The target is the putative HTH-type transcriptional regulator YvdT from Leuconostoc.

Target sequence: MNRQDKKNLTRTKITTVFISLVHQRGFANTRISDITQQAGLSRGTFYVYFLDKYDLLEKLENNLLKHIETLSTLTINKTVAWLDNPSGDILSTPSSPYFSLINIFNYLDNNRFFFQTLLSENGDKQFIYKMNRLLDHLFEKLCKNTSDHILQALPSDYTIELLTSSLVSIIDHWLQKANPETPSDVAKILIQSRLFGVYQPA

Starting binder sequence: SNETPAERAGRLLKEYVRVMRSDGGMSLEEKRREMRRLFSEILEIFEKHKDEEDSDGVYFIFGVAKFFYIRAFL

In silico complex, binder last:
């Protein structure tokens, strides 16, 4: 095992213990001494990786959200490139974005305990706003070079708030469910939903 | 003769985006009408094929179409 792998194992042990303590007691009641004792590490070792528990929280949250951003950006870039190419390979493009979309929900599911805890009353009240800001950024990427805002009935900031808050709320609901749908099924539920009542039967 | 439902919906979505972005000859009302028509065709394909074993393509195309439709008509 190389030095970087050993550092990653220690960092993962600290964050796993941290999130478990946050789940049990809440972030405010989680102390560095509790984390190091449960992880079987010295305080000196903790400080190699993190300045304090607030730095730990921020780095954990940013790491989770950066992974979602990376997966989403790949899908968005492929979609934009495909839309901009009149003769693009349709068979390849539509099947490829499914892996990216389902991979996002798989990532949420595989890290469900982290997301559940952070979104809960015991977690970080600001985390939901970080998720909303990420979604705003991703929507802007998807809509680059568009002038369709002139078609909207609502001012842009209200439209964005409705879209992002609703999607994050639905994702949070799914993450908290005792018997959740599979990542594939929840993706289908979101796509089929009549969120905002926007389509009418022919 | 060998175009899949996802390929058909994809062509319609590309046309939808082209109309959405266009600065040529169409009034705002003509633009809205054409975008609604194209979305209705995409929706029709999705509803017909969403329960088929190979439906992943229509789900993706409809998801993107719905996002643009919400943004334009919400």
């Amino acid at each position: 095992m190389n030095r970087q792998d050993k550092k990653n194992l220690t960092r993962t042990k600290i964050t796993t213990v941290f999130i478990s303590l946050v789940h049990q007691r809440g972030f405010a009641n989680t102390r560095i001494s509790d984390i190091t004792q449960q992880a079987g590490l010295s305080r000196g070792t903790f400080y190699v990786y993190f300045l304090d528990k607030y730095d730990l929280l921020e780095k954990l949250e940013n790491n989770l959200l950066k992974h979602i951003e990376t997966l989403s950006t790949l899908t968005i870039n492929k979609t934009v490139a495909w839309l901009d190419n009149p003769s693009g390979d349709i068979l390849s493009t539509p099947s490829s974005p499914y892996f990216s979309l389902i991979n996002i929900f798989n990532y949420l599911d595989n890290n469900r305990f982290f997301f559940q805890t952070l979104l809960s009353e015991n977690g970080d009240k600001q985390f939901i706003y970080k998720m909303n800001r990420l979604l705003d950024h991703l929507f802007e990427k998807l809509c680059k070079n568009t002038s369709d805002h002139i078609l909207q009935a609502l001012p842009s900031d209200y439209t964005i708030e409705l879209l992002t808050s609703s999607l994050v709320s639905i994702i949070d609901h799914w993450l908290q469910k005792a018997n959740p749908e599979t990542p594939s099924d929840v993706a289908k539920i979101l796509i089929q939903s009549r969120l905002f009542g926007v389509y009418q039967p022919a | 003769s060998n175009e899949t439902p996802a390929e058909r919906a994809g062509r319609l979505l590309k046309e939808y985006v082209r109309v959405m972005r266009s600065d040529g000859g169409m009034s705002l009302e003509e633009k809205r009408r054409e975008m609604r028509r194209l979305f209705s065709e995409i929706l029709e394909i999705f509803e017909k094929h969403k329960d088929e074993e190979d439906s992943d393509g229509v789900y993706f195309i409809f998801g993107v179409a719905k996002f643009f439709y919400i943004r334009a008509f919400l």

All structures and outcomes here are model predictions, and none has been checked by experiment.

## Position 20

Binder Met20, on helix 1, only grazes target Thr146, Ser147 and Asp148. What happens when M20A shortens it?

The design ranks about the same, so methionine stays. Ala20 just brushes target Ser147, which suggests that the longer side chain contributes little.

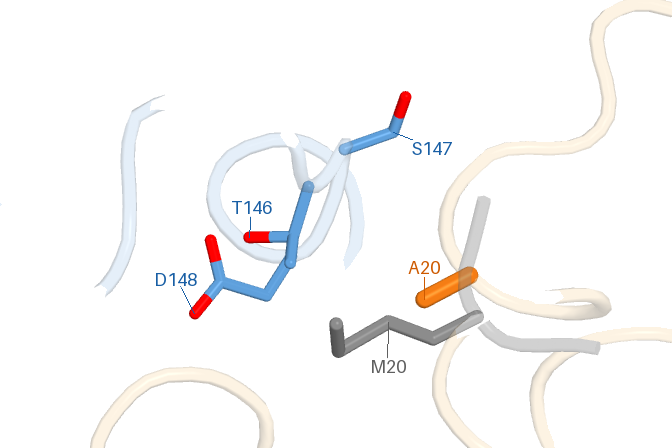
M20A beside target Thr146, Ser147 and Asp148, with the old side chain gray, the new one orange and target residues blue, as in all close-ups. Each close-up shows one of several predicted models, with close polar atoms joined by dashes; the discussion ignores those that don't recur across predictions.

## Position 60

On helix 3, binder Phe60 rests against target Thr79, Pro97 and Tyr98. Can the polar substitution F60Q do the same job?

The design ranks far worse and is set aside. It has no reliable pose, but glutamine probably cannot replace a broad, nonpolar ring against proline and tyrosine.

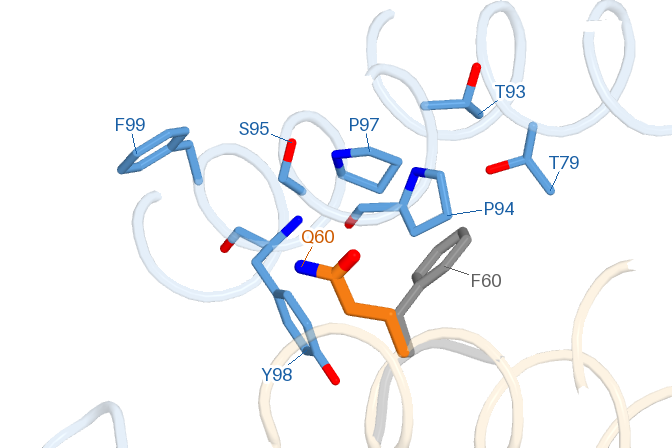
F60Q overlaid on the earlier pose, near target Thr79, Pro97 and Tyr98.

## Position 66

Binder Lys66, on helix 3, hydrogen-bonds to the target backbone at Leu190, Ile191 and Ser193, and also contacts Ser193's side chain and Tyr199. What does reversing its charge with K66D do?

The modelled interface improves, making this the best design so far. Asp66 forms a salt bridge with target Arg194, and this charge pairing likely outweighs the lost hydrogen bonds. Elsewhere, binder Ser55 gains a hydrogen bond to target Lys188, and binder Phe62 settles against target Leu195.

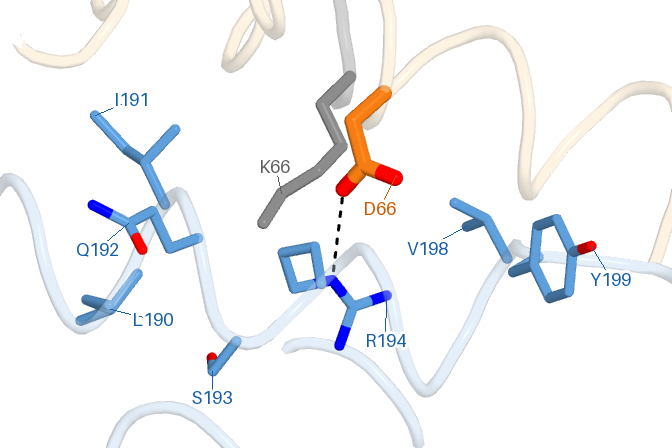
K66D near target Ile191, Ser193 and Arg194.

## Position 23

Binder Asp23 lies in a loop, with no steady target contact. Does removing its charge with D23N matter?

The ranking hardly moves, and aspartate remains. Asn23 makes no lasting contact either, which probably explains the indifference.

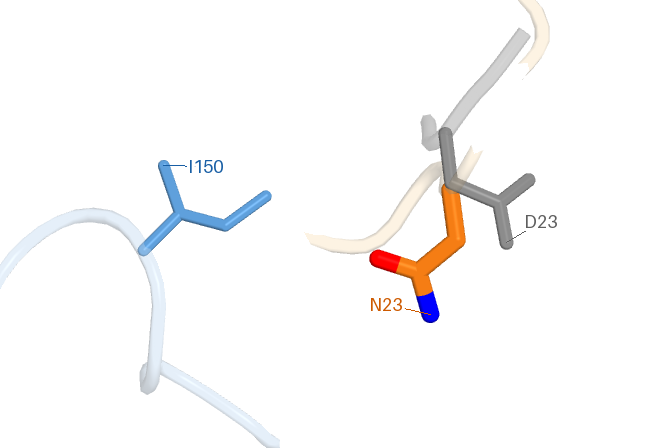
D23N near target Ile150.

## Position 74

The binder's last residue, Leu74, leans on target Val198. How does the more flexible methionine of L74M fare?

It is predicted to be tolerated, without advantage, so leucine stays. Met74 touches target Tyr199 as well as Val198, but an added contact need not raise the ranking.

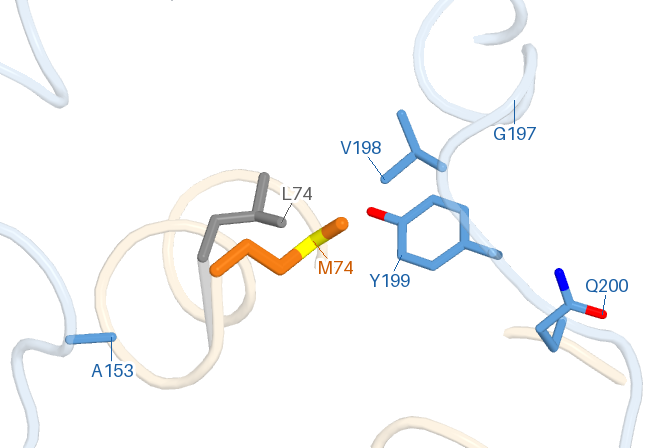
L74M beside target Val198 and Tyr199.

## Positions 7, 67 and 68

Binder Glu7 grazes target Asp89. On helix 3, Phe67 nestles among target Phe139, Leu142, Cys143 and Leu163, while Phe68 meets target Thr146. What follows from E7D, F67A and F68Y together?

The design comes out far behind in the prediction and is dropped. Its placement is uncertain. Alanine would leave Phe67's hydrophobic site largely empty, a plausible cause, though the substitutions cannot be separated.

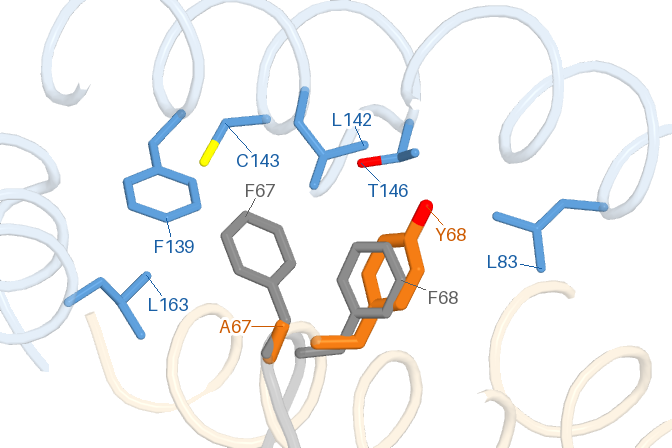
F67A and F68Y overlaid on the earlier pose, near target Phe139, Leu142, Cys143 and Thr146.

## Positions 6, 59 and 61

Binder Ala6 brushes target Leu91, and binder Ile61 contacts target Trp82 and Leu91. Binder Tyr59 lies against target Lys188 and Ile191 and hydrogen-bonds to Gln192. Can the interface accommodate A6I, Y59Q and I61F?

The combination is predicted to be very damaging and is not kept. No dependable pose emerges. Losing the tyrosine ring or crowding target Trp82 and Leu91 could be responsible.

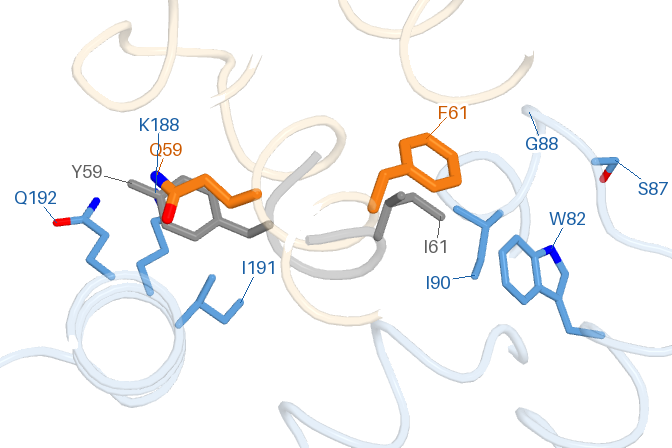
Y59Q and I61F near target Trp82, Lys188, Ile191 and Gln192.

## Position 10

Binder Gly10, on helix 1, lightly touches target Trp82. What does adding a hydrophobic side chain with G10L achieve?

The design ranks worse, so glycine stays. Leu10 reaches target Ile90 and Leu91, but the binder shifts, and its Lys14 loses hydrogen bonds to the backbone of target Trp82 and Asn85. The added bulk seems to displace the helix.

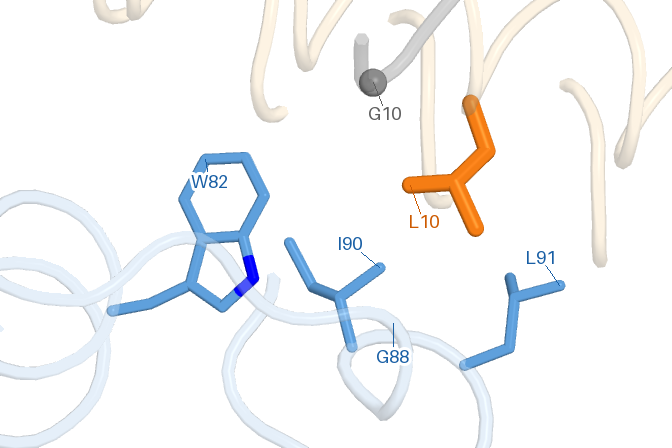
G10L near target Trp82, Ile90 and Leu91.

## Position 71

Near the end of helix 3, binder Arg71 contacts target Cys143 and Gln152. Does R71L, which removes the charge, make a difference?

The two designs rank about level, and arginine is retained. Leu71 keeps the contact with target Cys143 and adds Thr159, suggesting that nonpolar packing suffices here in this design.

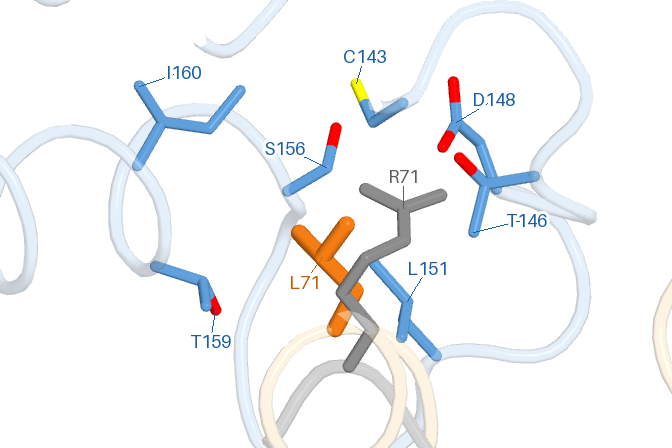
R71L near target Cys143 and Thr159.

## Positions 8, 20 and 61

Binder Arg8 has no steady target partner, Met20 skims target Thr146 and Ser147, and Ile61 sits against target Trp82 and Leu91. Where do R8K, M20F and I61V leave the design?

It comes out ahead in the prediction and becomes the best design so far. Lys8 stays clear of the target, Phe20 contacts target Asp148, and Val61 touches its neighbours only lightly. Binder Phe60 now reaches target Trp82, and binder Val64 reaches target Leu83. The smaller valine may let helix 3 settle while the new ring adds surface, but neither is tested alone.

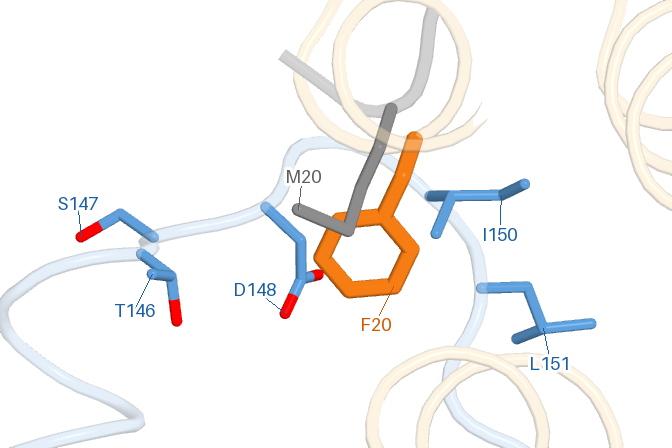
M20F near target Ser147, Asp148 and Leu151.

## Positions 32, 67 and 69

Binder Arg32, on helix 2, rests on target Leu151. Binder Phe67 contacts target Leu142, Cys143 and Leu163, and binder Tyr69 meets target Val198. How do R32H, F67V and Y69R fare together?

The modelled interface deteriorates sharply, and the design is discarded. With no trustworthy pose, the cause is uncertain. Valine may underfill Phe67's site, and arginine brings charge to a nonpolar contact.

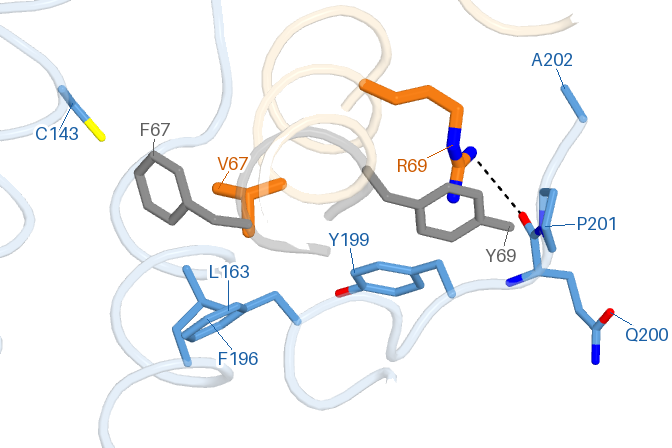
F67V and Y69R near target Cys143, Leu163 and Tyr199.

## Position 28

On helix 2, binder Leu28 touches target Leu151. What happens when L28D puts a charge there?

The substitution is predicted to be tolerated, with no clear gain, and is not adopted here. Asp28 still touches target Leu151, perhaps with its charged end facing water.

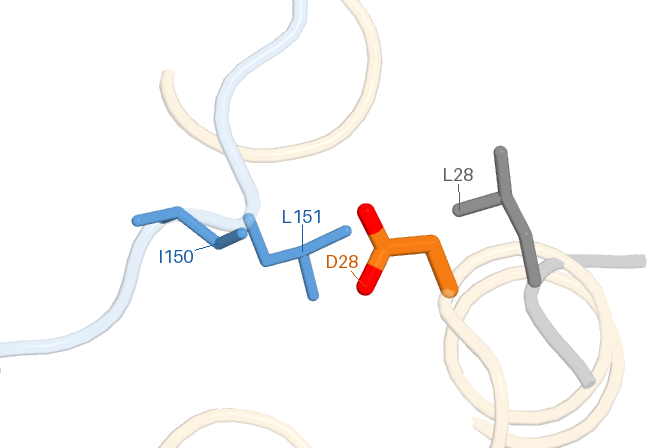
L28D beside target Ile150 and Leu151.

## Positions 13, 23 and 28

Binder Leu13 lies against target Trp82 and Leu83, Asp23 now touches target His149, and Leu28 meets target Leu151. What if L13A joins D23N and L28D?

The trio is predicted to be advantageous and gives the best design so far. Ala13 only brushes target Trp82, Asn23 has no steady partner, and Asp28 keeps its contact. Binder Lys31, Phe39 and Val61 gain packing against target Leu151, Tyr199 and Trp82, respectively. Since D23N and L28D each changed little earlier, relief of crowding by L13A is a tempting explanation, but the combination may matter.

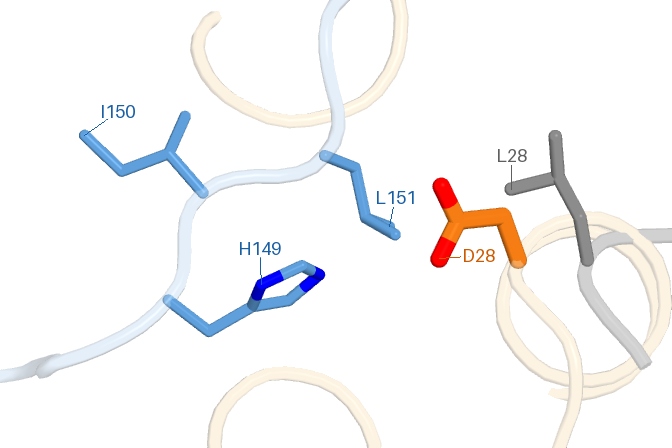
L28D near target His149, Ile150 and Leu151.

## Position 10 again

Binder Gly10 still just touches target Trp82. How does the long, charged side chain of G10R fare?

This design ranks far worse and is left behind. Arg10 packs against target Trp82 and hydrogen-bonds to the backbone of Ser87 and Gly88, but binder Lys14 loses its hold on Trp82. As with leucine, bulk here appears to cost more than its new contacts return.

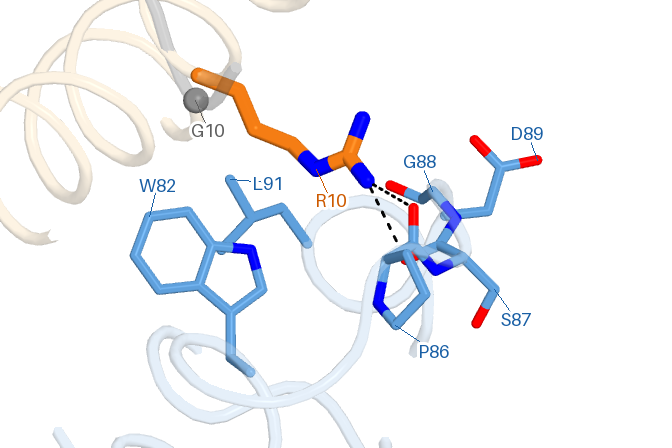
G10R near target Trp82, Ser87 and Gly88.

## Positions 6, 39 and 67

Binder Ala6 grazes target Leu91, Phe39 rests on target Tyr199, and Phe67 contacts target Leu142, Cys143 and Leu163. What comes of A6V, F39E and F67I?

The design falls far behind in the prediction and is not carried forward. No convincing pose results. Glutamate removes an aromatic contact, and isoleucine may fit Phe67's site poorly despite being hydrophobic.

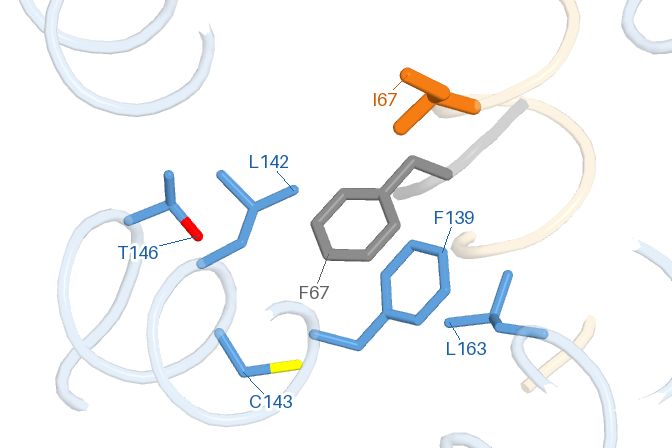
F67I overlaid on the earlier pose, near target Leu142, Cys143 and Leu163.

## Positions 6, 14 and 71

Binder Ala6 skims target Leu91, while Lys14 hydrogen-bonds to the backbone of target Trp82 and Asn85. Binder Arg71 now hydrogen-bonds to target Thr146 and the backbone of Cys143. What do A6N, K14D and R71K do?

Together they are predicted to be highly damaging, and none is kept. The pose is unresolved. K14D is a reasonable suspect, since aspartate cannot donate lysine's hydrogen bonds, but it is not isolated.

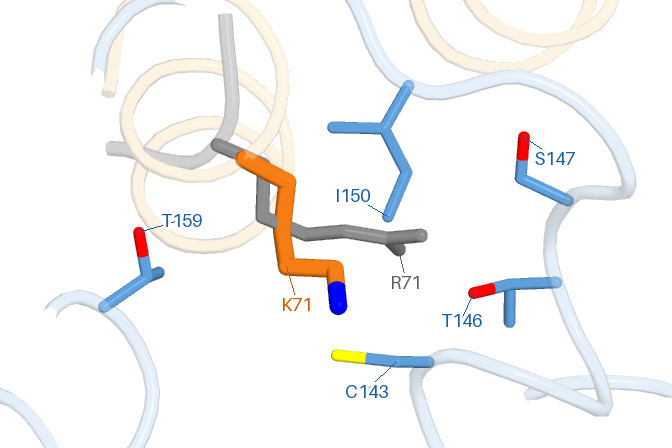
R71K overlaid on the earlier pose, near target Cys143 and Thr146.

## Positions 31, 61 and 67

Binder Lys31 contacts target Leu151, Val61 meets target Trp82, and Phe67 sits by target Leu142, Cys143 and Leu163. How does a design with K31M, V61P and F67I compare?

It ranks far worse and is dropped, with no pose firm enough to interpret. Proline may disrupt helix 3, and the ring at position 67 is again missing.

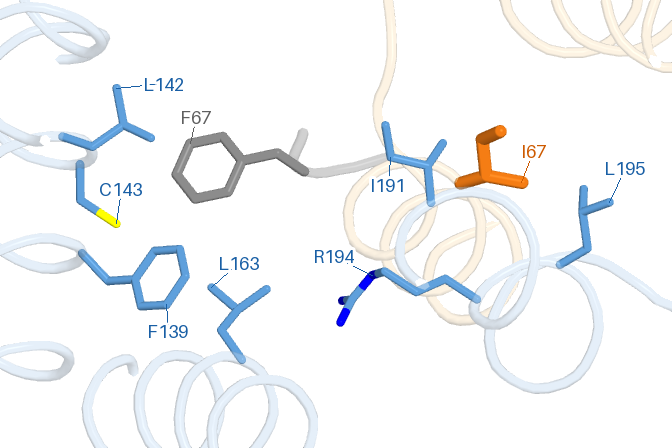
F67I overlaid on the earlier pose, among target Phe139, Leu142, Cys143 and Leu163.

## Positions 20, 36 and 74

Binder Phe20 now lies against target Ser147 and Leu151, Arg36 has no steady target contact, and Leu74 touches target Val198. What is the effect of F20L, R36Q and L74I?

The modelled interface deteriorates, so the best design so far stands. Leu20 contacts target Thr146 and Leu151, Gln36 stays clear, and Ile74 keeps Val198. Binder Arg21 loses its contacts with target Thr146, and binder Lys31 leaves target Leu151. Removing the ring may unsettle this region, though the other substitutions could contribute.

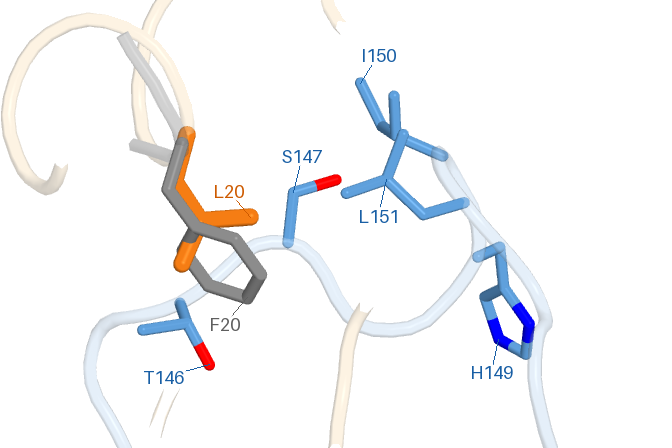
F20L near target Thr146, Ser147 and Leu151.

## What this target wants

The best design overall carries R8K, L13A, M20F, D23N, L28D, I61V and K66D. It ranks far better than the start, with a confidently predicted interface.

Final binder sequence: SNETPAEKAGRLAKEYVRVFRSNGGMSDEEKRREMRRLFSEILEIFEKHKDEEDSDGVYFVFGVADFFYIRAFL

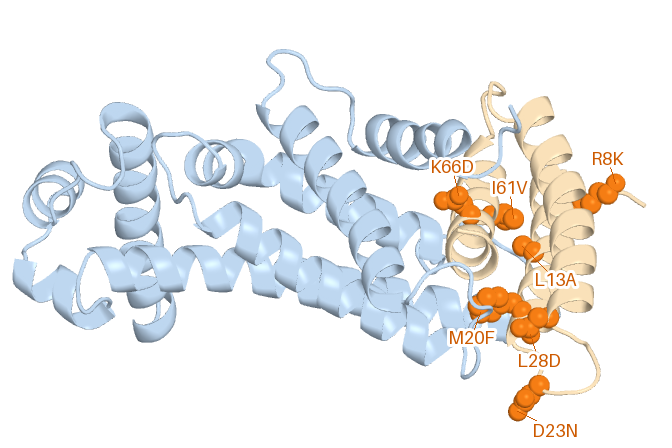
The final complex, with the target pale blue, the binder pale orange and side chains that differ from the start as orange spheres.

The predictions favor an aromatic face on binder helix 3: Phe60 against target Trp82, Pro97 and Tyr98, Phe67 against target Leu142, Cys143 and Leu163, and Tyr59 against target Lys188, Ile191 and Gln192. Only Phe60 is tested alone, though every design replacing Phe67 ranks far worse. They also favor aspartate at binder position 66, paired with target Arg194.

Around target Trp82, the predictions favor glycine at binder position 10 and preserving Lys14's hydrogen bonds to the target backbone. The smaller Ala13 and Val61, like Phe20 beside target Leu151, are supported only as parts of combinations. Binder positions 23, 28, 71 and 74 each tolerate the single substitution tried. The changes to avoid are bulk at position 10, loss of the rings at positions 60 and 67, and probably proline within helix 3.